Interviewer: The target is the replication control protein PrgN from Enterococcus.

Its sequence is: MTINTYVYPHPINVFVIRDLGVSLDRLCELYGFKQSTVASWIHRDRRIESLPVSFIHSLSLASSRSMNTVYSRLLALQDEYDKQLEKNKKKEKERLEDVAEAIPLKETLD

The starting antibody Fv is: VH: QVQLQESGPGLVKPSETLSLTCTVSGFSIIYFAWHWVRQAPGKGLEWLGVIYFFGFTKYNTPFTSRLTISVDTSKNQFSLKLSSVTAADTAVYYCARGFDDIMDHWGQGTLVTVSS VL: EIVLTQSPDFQSVTPKEKVTITCRASQSVSSYLHWYQQKPDQSPKLLIKHASTLLSGIPSRFSGSGSGTDFTLTINSLEAEDAATYYCQQVFYTPYTFGQGTKLEIK

The predicted pose of the binder on its target:
Amino acid sequence: MTINTYVYPHPINVFVIRDLGVSLDRLCELYGFKQSTVASWIHRDRRIESLPVSFIHSLSLASSRSMNTVYSRLLALQDEYDKQLEKNKKKEKERLEDVAEAIPLKETLD
Amino acid sequence: QVQLQESGPGLVKPSETLSLTCTVSGFSIIYFAWHWVRQAPGKGLEWLGVIYFFGFTKYNTPFTSRLTISVDTSKNQFSLKLSSVTAADTAVYYCARGFDDIMDHWGQGTLVTVSS
Amino acid sequence: EIVLTQSPDFQSVTPKEKVTITCRASQSVSSYLHWYQQKPDQSPKLLIKHASTLLSGIPSRFSGSGSGTDFTLTINSLEAEDAATYYCQQVFYTPYTFGQGTKLEIK
Repeated sequence: MTINTYVYPHPINVFVIRDLGVSLDRLCELYGFKQSTVASWIHRDRRIESLPVSFIHSLSLASSRSMNTVYSRLLALQDEYDKQLEKNKKKEKERLEDVAEAIPLKETLD
Repeated sequence: QVQLQESGPGLVKPSETLSLTCTVSGFSIIYFAWHWVRQAPGKGLEWLGVIYFFGFTKYNTPFTSRLTISVDTSKNQFSLKLSSVTAADTAVYYCARGFDDIMDHWGQGTLVTVSS
Repeated sequence: EIVLTQSPDFQSVTPKEKVTITCRASQSVSSYLHWYQQKPDQSPKLLIKHASTLLSGIPSRFSGSGSGTDFTLTINSLEAEDAATYYCQQVFYTPYTFGQGTKLEIK
């Protein structure tokens, strides 16, 4: 299942796919993670604060960054992701309000 | 002390492959990211790409089809190959060591001229 | 790609004056912005990392500020040796990009 197109990409995807330029599958294979498990974290918007330390360590080695830098970058990306999610919720609320105003009265007279 | 030195031919013919090597002394190249940056005469800096510890690479978008960055840990070297060069590829080429997205050590640079 | 636009492109300055160079990013780069100095025929030298952290050995007259999209490099009392070209660099997203450069000359 794809994430809603209005949503800013998940921090893990930004880090692995955009920063490192590798597929999630290749990264998981190298460091012994199941791709399906990491994909589930992304799909369910798992908080960066709850990621396994071993995953953070693997990203640190792969990116030539200290663990503190990896964690800090993922948190910054999470903040941007959260802001985009809030923007998308406002736009969807406005769309639903527009649809509700357009409902004809005769549909309510059964 | 970490020192980086670029080496390779200073003159390359159009359509051929530009090949450079960066030799690292003072430290092992493992655990670091290794960057190439170039600067055309009188112009600004252009980031070309990076190779990470386990061989992951990322290239600047215009170069994805022409650029290869590789590492030889046994020689403590990393390399750049840029294929199908034109006069637009004439530049000073710098290698740099990266950690934490900070390029704190740079080579002296080597001018590569693309000309018949 | 994140475009960095520096201002001004060129500035002729009197010694001991305050110099301000700006860098504007086309989208937020948080604080992942570095400043470099490049003197003629030399490789770039890192001055400031993460927008505001001065590297060891860099004179205290240099400082940096900003976050997000707007960043500033300040030289509080310009010295003759500061004549150089200055570049900002973002490292928030690959590809890493540089500003077009700001050349400082001494009047």

Designer: None of these binders has been made or assayed; their structures and binding effects are all predictions.

Interviewer: Numbering sequentially along the heavy chain (HC), light chain (LC) and target, what does HC F53P in CDR-H2 do?

Designer: It is expected to enhance affinity. Phenylalanine only grazes target L61 and S64, whereas proline rests against S64, so the compact ring may fit better. HC D101 also gains a salt bridge to target R73. This variant becomes the incumbent, the design that the next mutation builds on.

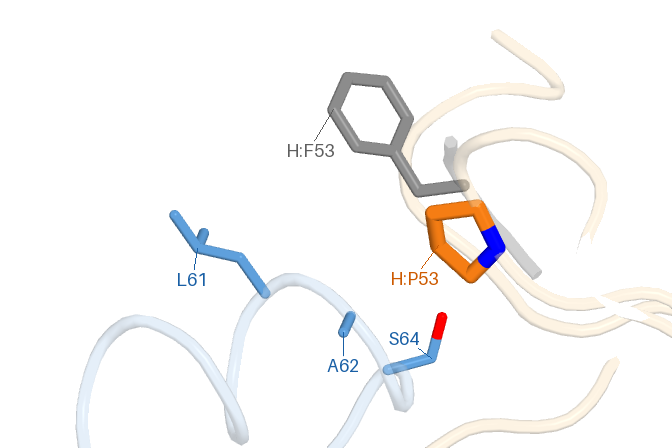
HC F53P near target L61, A62 and S64, with the old side chain gray, the new one orange and target residues blue. Dashes in these pictures mark polar contacts in a single prediction; some don't hold up in repeat predictions, and the text doesn't count them.

Interviewer: What about its neighbor, HC Y52N?

Designer: That should reduce affinity sharply. Tyrosine lies against target L20 and S63, while asparagine offers only a hydrogen bond to the backbone of target A62. That bond apparently cannot replace the ring's broad surface, so tyrosine stays.

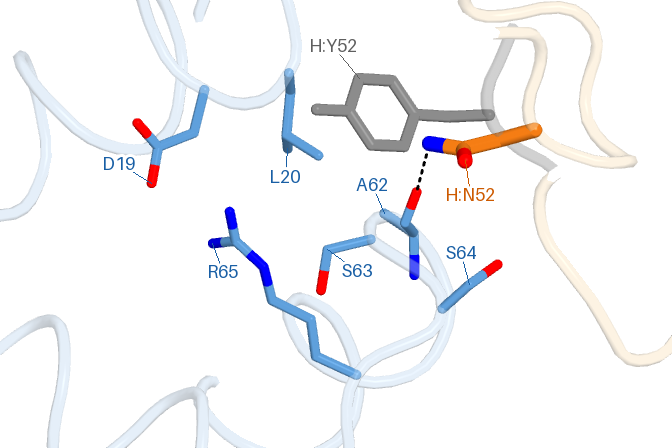
HC Y52N near target L20, A62 and S63.

Interviewer: And HC D100R in CDR-H3, with LC T94I+Y96P in CDR-L3?

Designer: A large drop in affinity is expected. In the incumbent, these residues hydrogen-bond to the target: HC D100 to S64, S66 and T69, LC T94 to R18, and LC Y96 to R65. The variant cannot be placed reliably on the target, and no single mutation can be blamed.

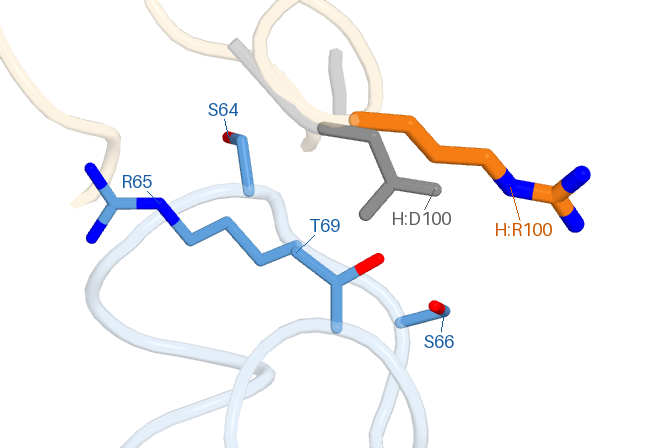
HC D100R, overlaid on the earlier pose, with target S64, R65, S66 and T69.

Interviewer: How does LC Y96N fare alone?

Designer: It is expected to reduce affinity. Tyrosine's hydrogen bond to target R65 disappears, and asparagine, probably too short to reach, finds no lasting partner. The incumbent stands.

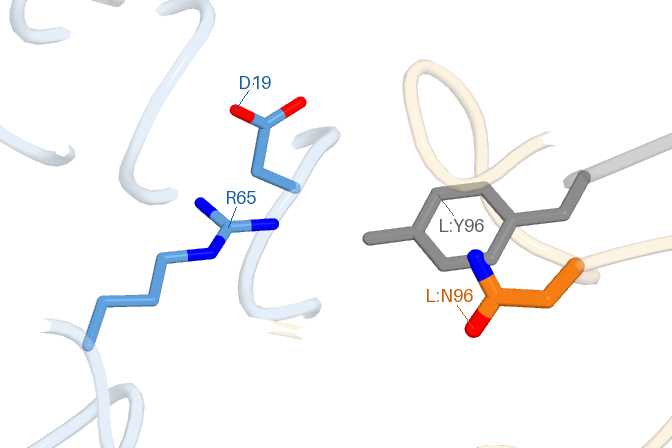
LC Y96N near target D19 and R65.

Interviewer: This step joins HC F56M+T57N in CDR-H2 with LC V91K in CDR-L3. What happens?

Designer: Predicted affinity falls steeply, with no dependable binding geometry. Beforehand, HC F56 covers target V22 and L30, HC T57 hardly engages, and the LC V91 backbone bonds to target R73. Losing the ring or putting lysine near arginine could hurt, but the effects cannot be separated.

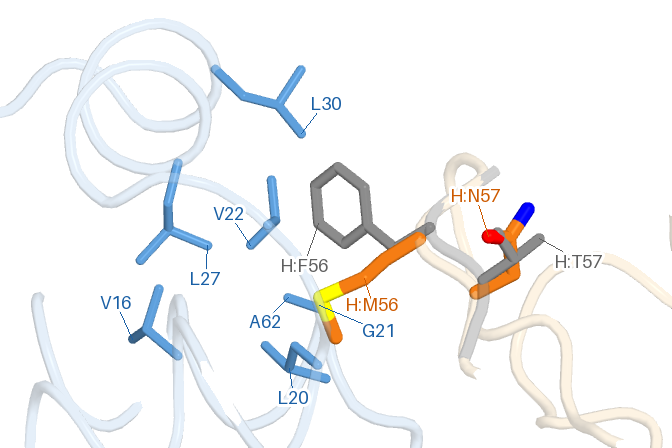
HC F56M+T57N, overlaid on the earlier pose, with target L20, G21, V22 and L30.

Interviewer: What of HC F54L+G98H with LC F92W?

Designer: Together they are expected to enhance affinity, and all three carry forward. In CDR-H2, leucine preserves the contacts with target L30 and Y31. In CDR-H3, histidine presses against target S64 and bonds to it through its own backbone, where glycine barely reaches. Tryptophan retains target R73, A76 and L77 and adds E80. This step alone cannot apportion the credit.

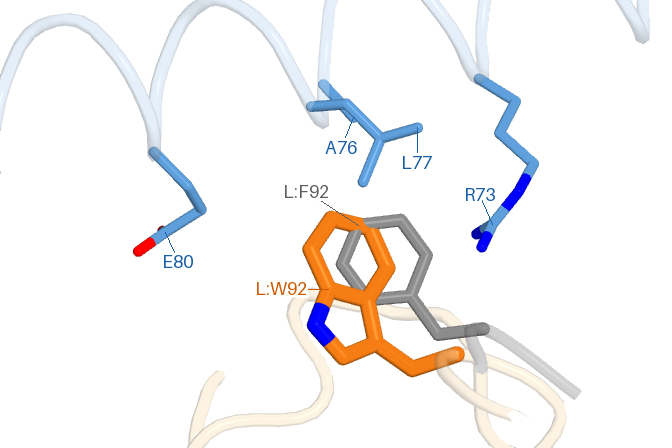
LC F92W near target R73, A76, L77 and E80.

Interviewer: What does HC P53M do?

Designer: Affinity is expected to stay about level. Proline sits against target A62 in this incumbent, while methionine merely brushes L61, A62 and S64. Contacts gained elsewhere may offset those that CDR-H3 loses with target S64. Proline is retained.

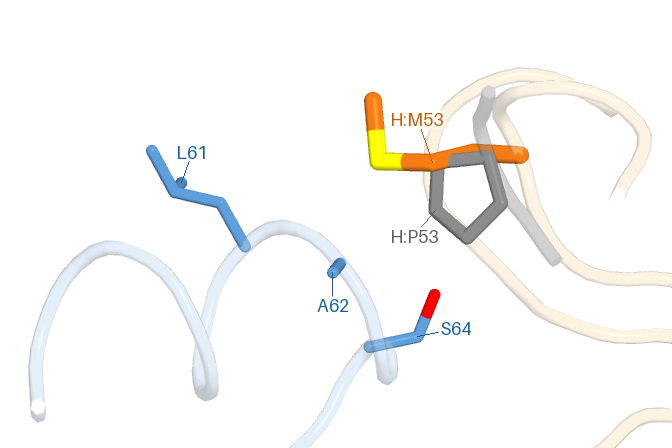
HC P53M near target L61, A62 and S64.

Interviewer: And HC D100G?

Designer: It is predicted to reduce affinity. Aspartate bonds to target S64 through its backbone and to S66 and T69 through its side chain, and glycine loses all of those bonds. The carboxylate seems well suited to this cluster of hydrogen-bond donors, and glycine may also loosen the loop. Aspartate stays.

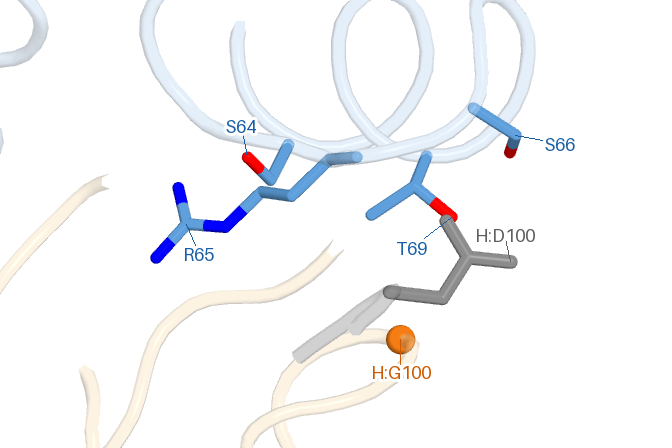
HC D100G near target S64, S66 and T69.

Interviewer: How about LC W92M?

Designer: Expected affinity is much lower, so it is set aside. Tryptophan lies along the target helix at A76, L77 and E80, but methionine holds no stable contact, and the binder shifts position. A flat, rigid ring probably suits this surface better than a flexible chain.

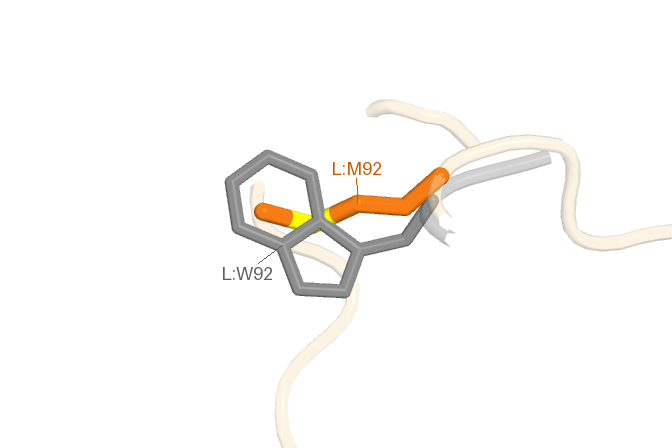
LC W92M, with the old binder overlaid on the variant's pose.

Interviewer: What comes of HC L54E+F56D+K58R, all in CDR-H2?

Designer: They are expected to reduce affinity greatly. HC positions 54 and 56 give up their packing around target V22, L30 and Y31, and position 58 loses its bond to the backbone of target R18. The binder moves, and HC D56 forms a salt bridge with R18. Two acids plausibly suit the original greasy patch poorly, though no mutation is isolated.

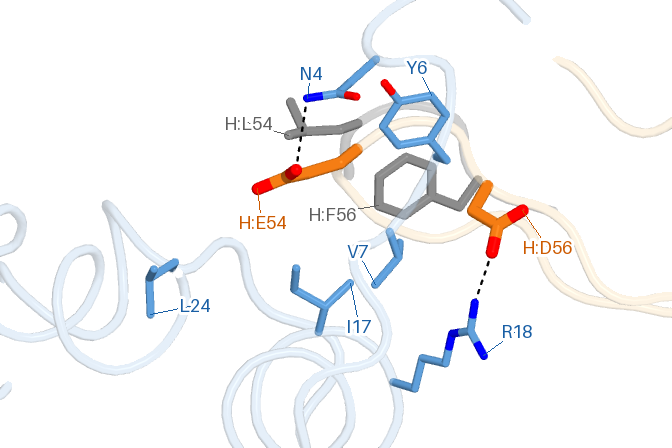
HC L54E+F56D, with the old binder overlaid on the variant's pose, near target I17 and R18.

Interviewer: And HC F56D+D100Q with LC W92F?

Designer: The prediction is a severe loss of affinity. The mutations alter residues facing three parts of the target: the V22 and L30 patch, the S64 loop and the R73 helix. No trustworthy complex emerges, so the contacts cannot say which change matters.

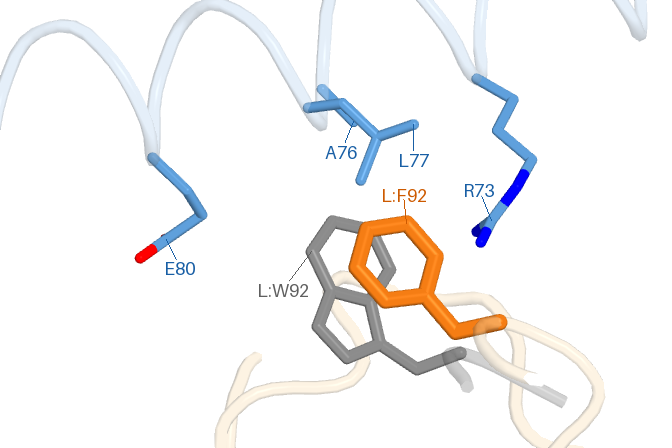
LC W92F, overlaid on the earlier pose, with target R73, A76, L77 and E80.

Interviewer: What about HC T57L with LC V91E+T94I?

Designer: Predicted affinity is essentially unchanged, and the incumbent remains. HC position 57 stays peripheral, while LC E91 gains a salt bridge to target R65. LC I94 loses threonine's side-chain bond to target R18 but keeps the backbone one and leans on target D19. Some contacts with target S64 also go, so gains and losses may cancel.

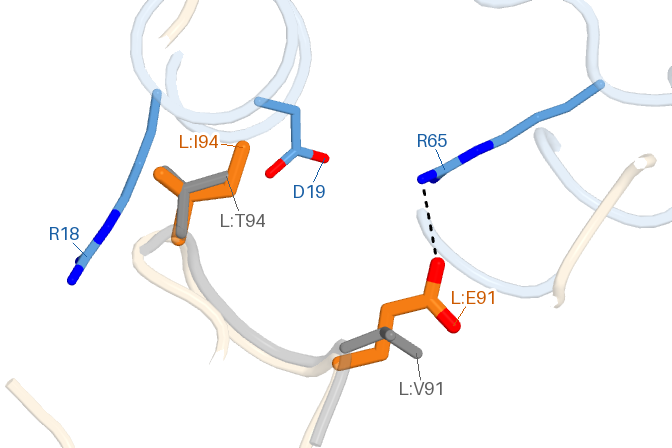
LC V91E+T94I near target R18, D19 and R65.

Interviewer: How does HC Y52S compare?

Designer: It should reduce affinity substantially. In this incumbent, tyrosine bonds to the backbone of target D19 besides contacting L20 and S63. Serine only skims target A62, which suggests that a hydroxyl is of little use without the ring's reach and bulk.

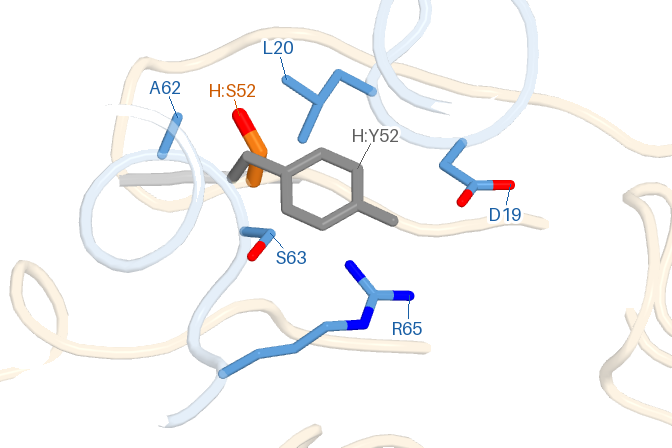
HC Y52S near target D19, L20, A62 and S63.

Interviewer: And HC Y52K?

Designer: Again, a large reduction in affinity is expected. Lysine keeps the bond to target D19 and the contact with L20, but loses S63, and LC Y96 lets go of target R65. With asparagine and serine also faring badly, the ring itself appears important. Tyrosine stays.

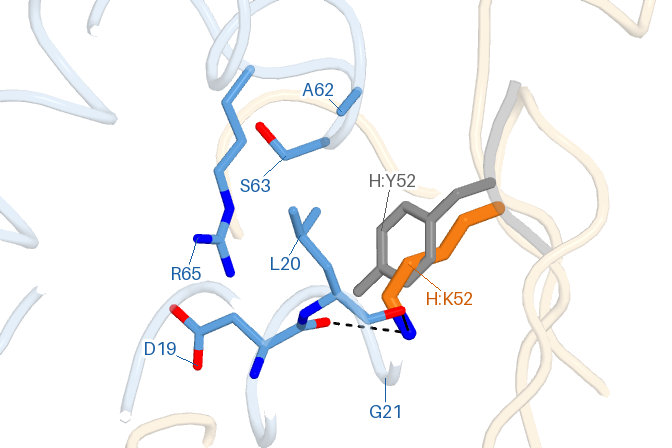
HC Y52K near target D19, L20, S63 and R65.

Interviewer: What happens with HC F56I?

Designer: Modelled affinity declines. Phenylalanine spans target V22, R26 and L30, while isoleucine reaches only V22. Hydrophobicity alone seems insufficient to cover this patch, so phenylalanine is kept.

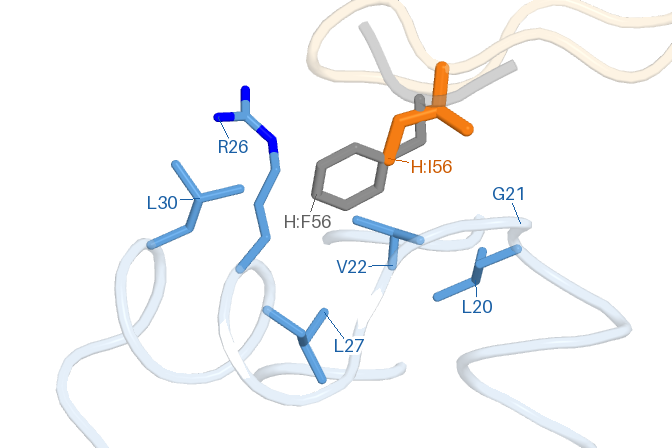
HC F56I near target V22, R26 and L30.

Interviewer: And the combination HC Y52D+H98T+D101L?

Designer: It is expected to reduce affinity heavily. It removes the tyrosine ring from target L20, the histidine from target S64 and the salt bridge to target R65, leaving the binder's placement uncertain. Earlier steps suggest that losing tyrosine could suffice, but the other mutations may contribute.

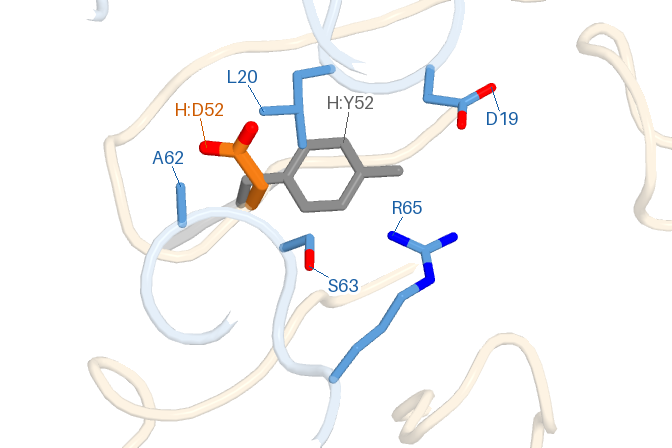
HC Y52D, overlaid on the earlier pose, with target D19, L20 and S63.

Interviewer: What does LC W92F do by itself?

Designer: It is expected to enhance affinity, and it joins the incumbent. Phenylalanine, the starting residue, keeps the backbone bond to target R73 and the packing against A76, L77 and E80, so its own contacts do not explain the gain. The smaller ring may let other residues settle: HC D101 and LC V91 regain target R73, and HC Y52 adds a bond to target D19.

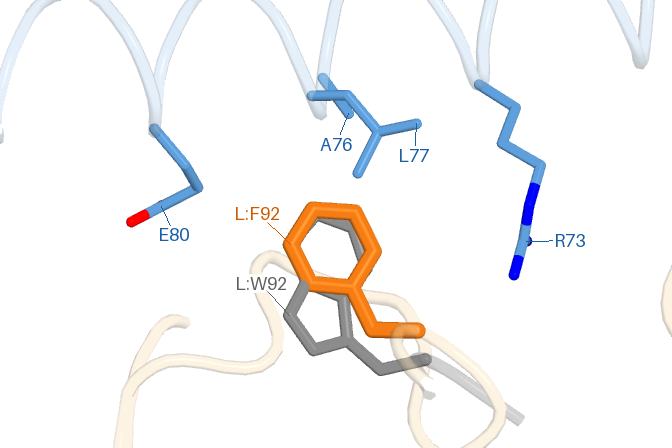
LC W92F near target R73, A76, L77 and E80.

Interviewer: How about LC T94E?

Designer: Affinity is predicted to fall sharply, so threonine stays. Glutamate's backbone bonds to target R18 and D19, but the side-chain bond to R18 is gone, and HC Y52 loses its hold on D19. Since isoleucine is tolerated here in combination, the likelier problem is a negative charge beside that aspartate.

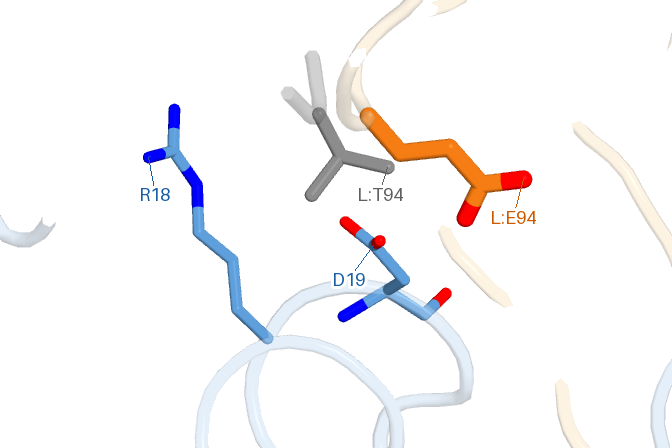
LC T94E near target R18 and D19.

Interviewer: Which design ranks highest overall?

Designer: The one carrying HC F53P+F54L+G98H with the starting LC. Its interface is modelled with confidence, and its expected affinity is far above that of the start.

Its sequence is: VH: QVQLQESGPGLVKPSETLSLTCTVSGFSIIYFAWHWVRQAPGKGLEWLGVIYPLGFTKYNTPFTSRLTISVDTSKNQFSLKLSSVTAADTAVYYCARHFDDIMDHWGQGTLVTVSS VL: EIVLTQSPDFQSVTPKEKVTITCRASQSVSSYLHWYQQKPDQSPKLLIKHASTLLSGIPSRFSGSGSGTDFTLTINSLEAEDAATYYCQQVFYTPYTFGQGTKLEIK

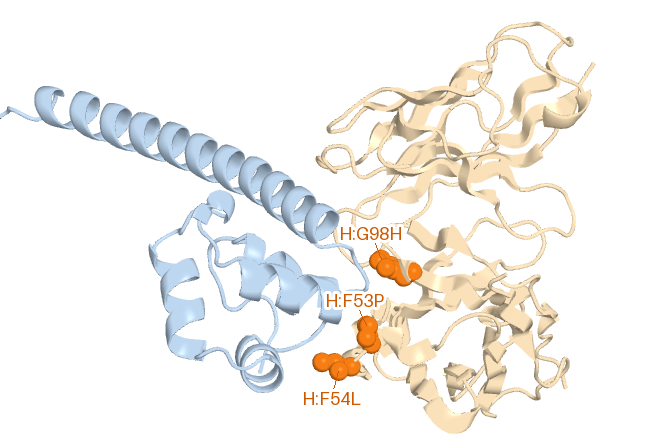
The whole final complex, with the target pale blue, the binder pale orange and side chains that differ from the start as orange spheres.

Interviewer: So what does this target want from a binder?

Designer: The predictions favor aromatic rings at three sites: HC Y52 against target D19, L20 and S63, HC F56 over target V22 and L30, and LC F92 along target A76, L77 and E80, where phenylalanine outranks tryptophan. They favor a compact proline at HC 53, and HC L54 and H98 as a pair whose separate contributions are unknown.

The preferred polar contacts are HC D100 with target S64, S66 and T69, LC Y96 with target R65, and an uncharged LC 94 beside target R18 and D19. HC D101 pairs with target R65 and R73, though no step isolates its value. The predictions argue against replacing those aromatic rings with small, branched or flexible side chains, stripping the carboxylate from HC 100, and placing acids beside target D19 or, less certainly, over the hydrophobic patch around target L30.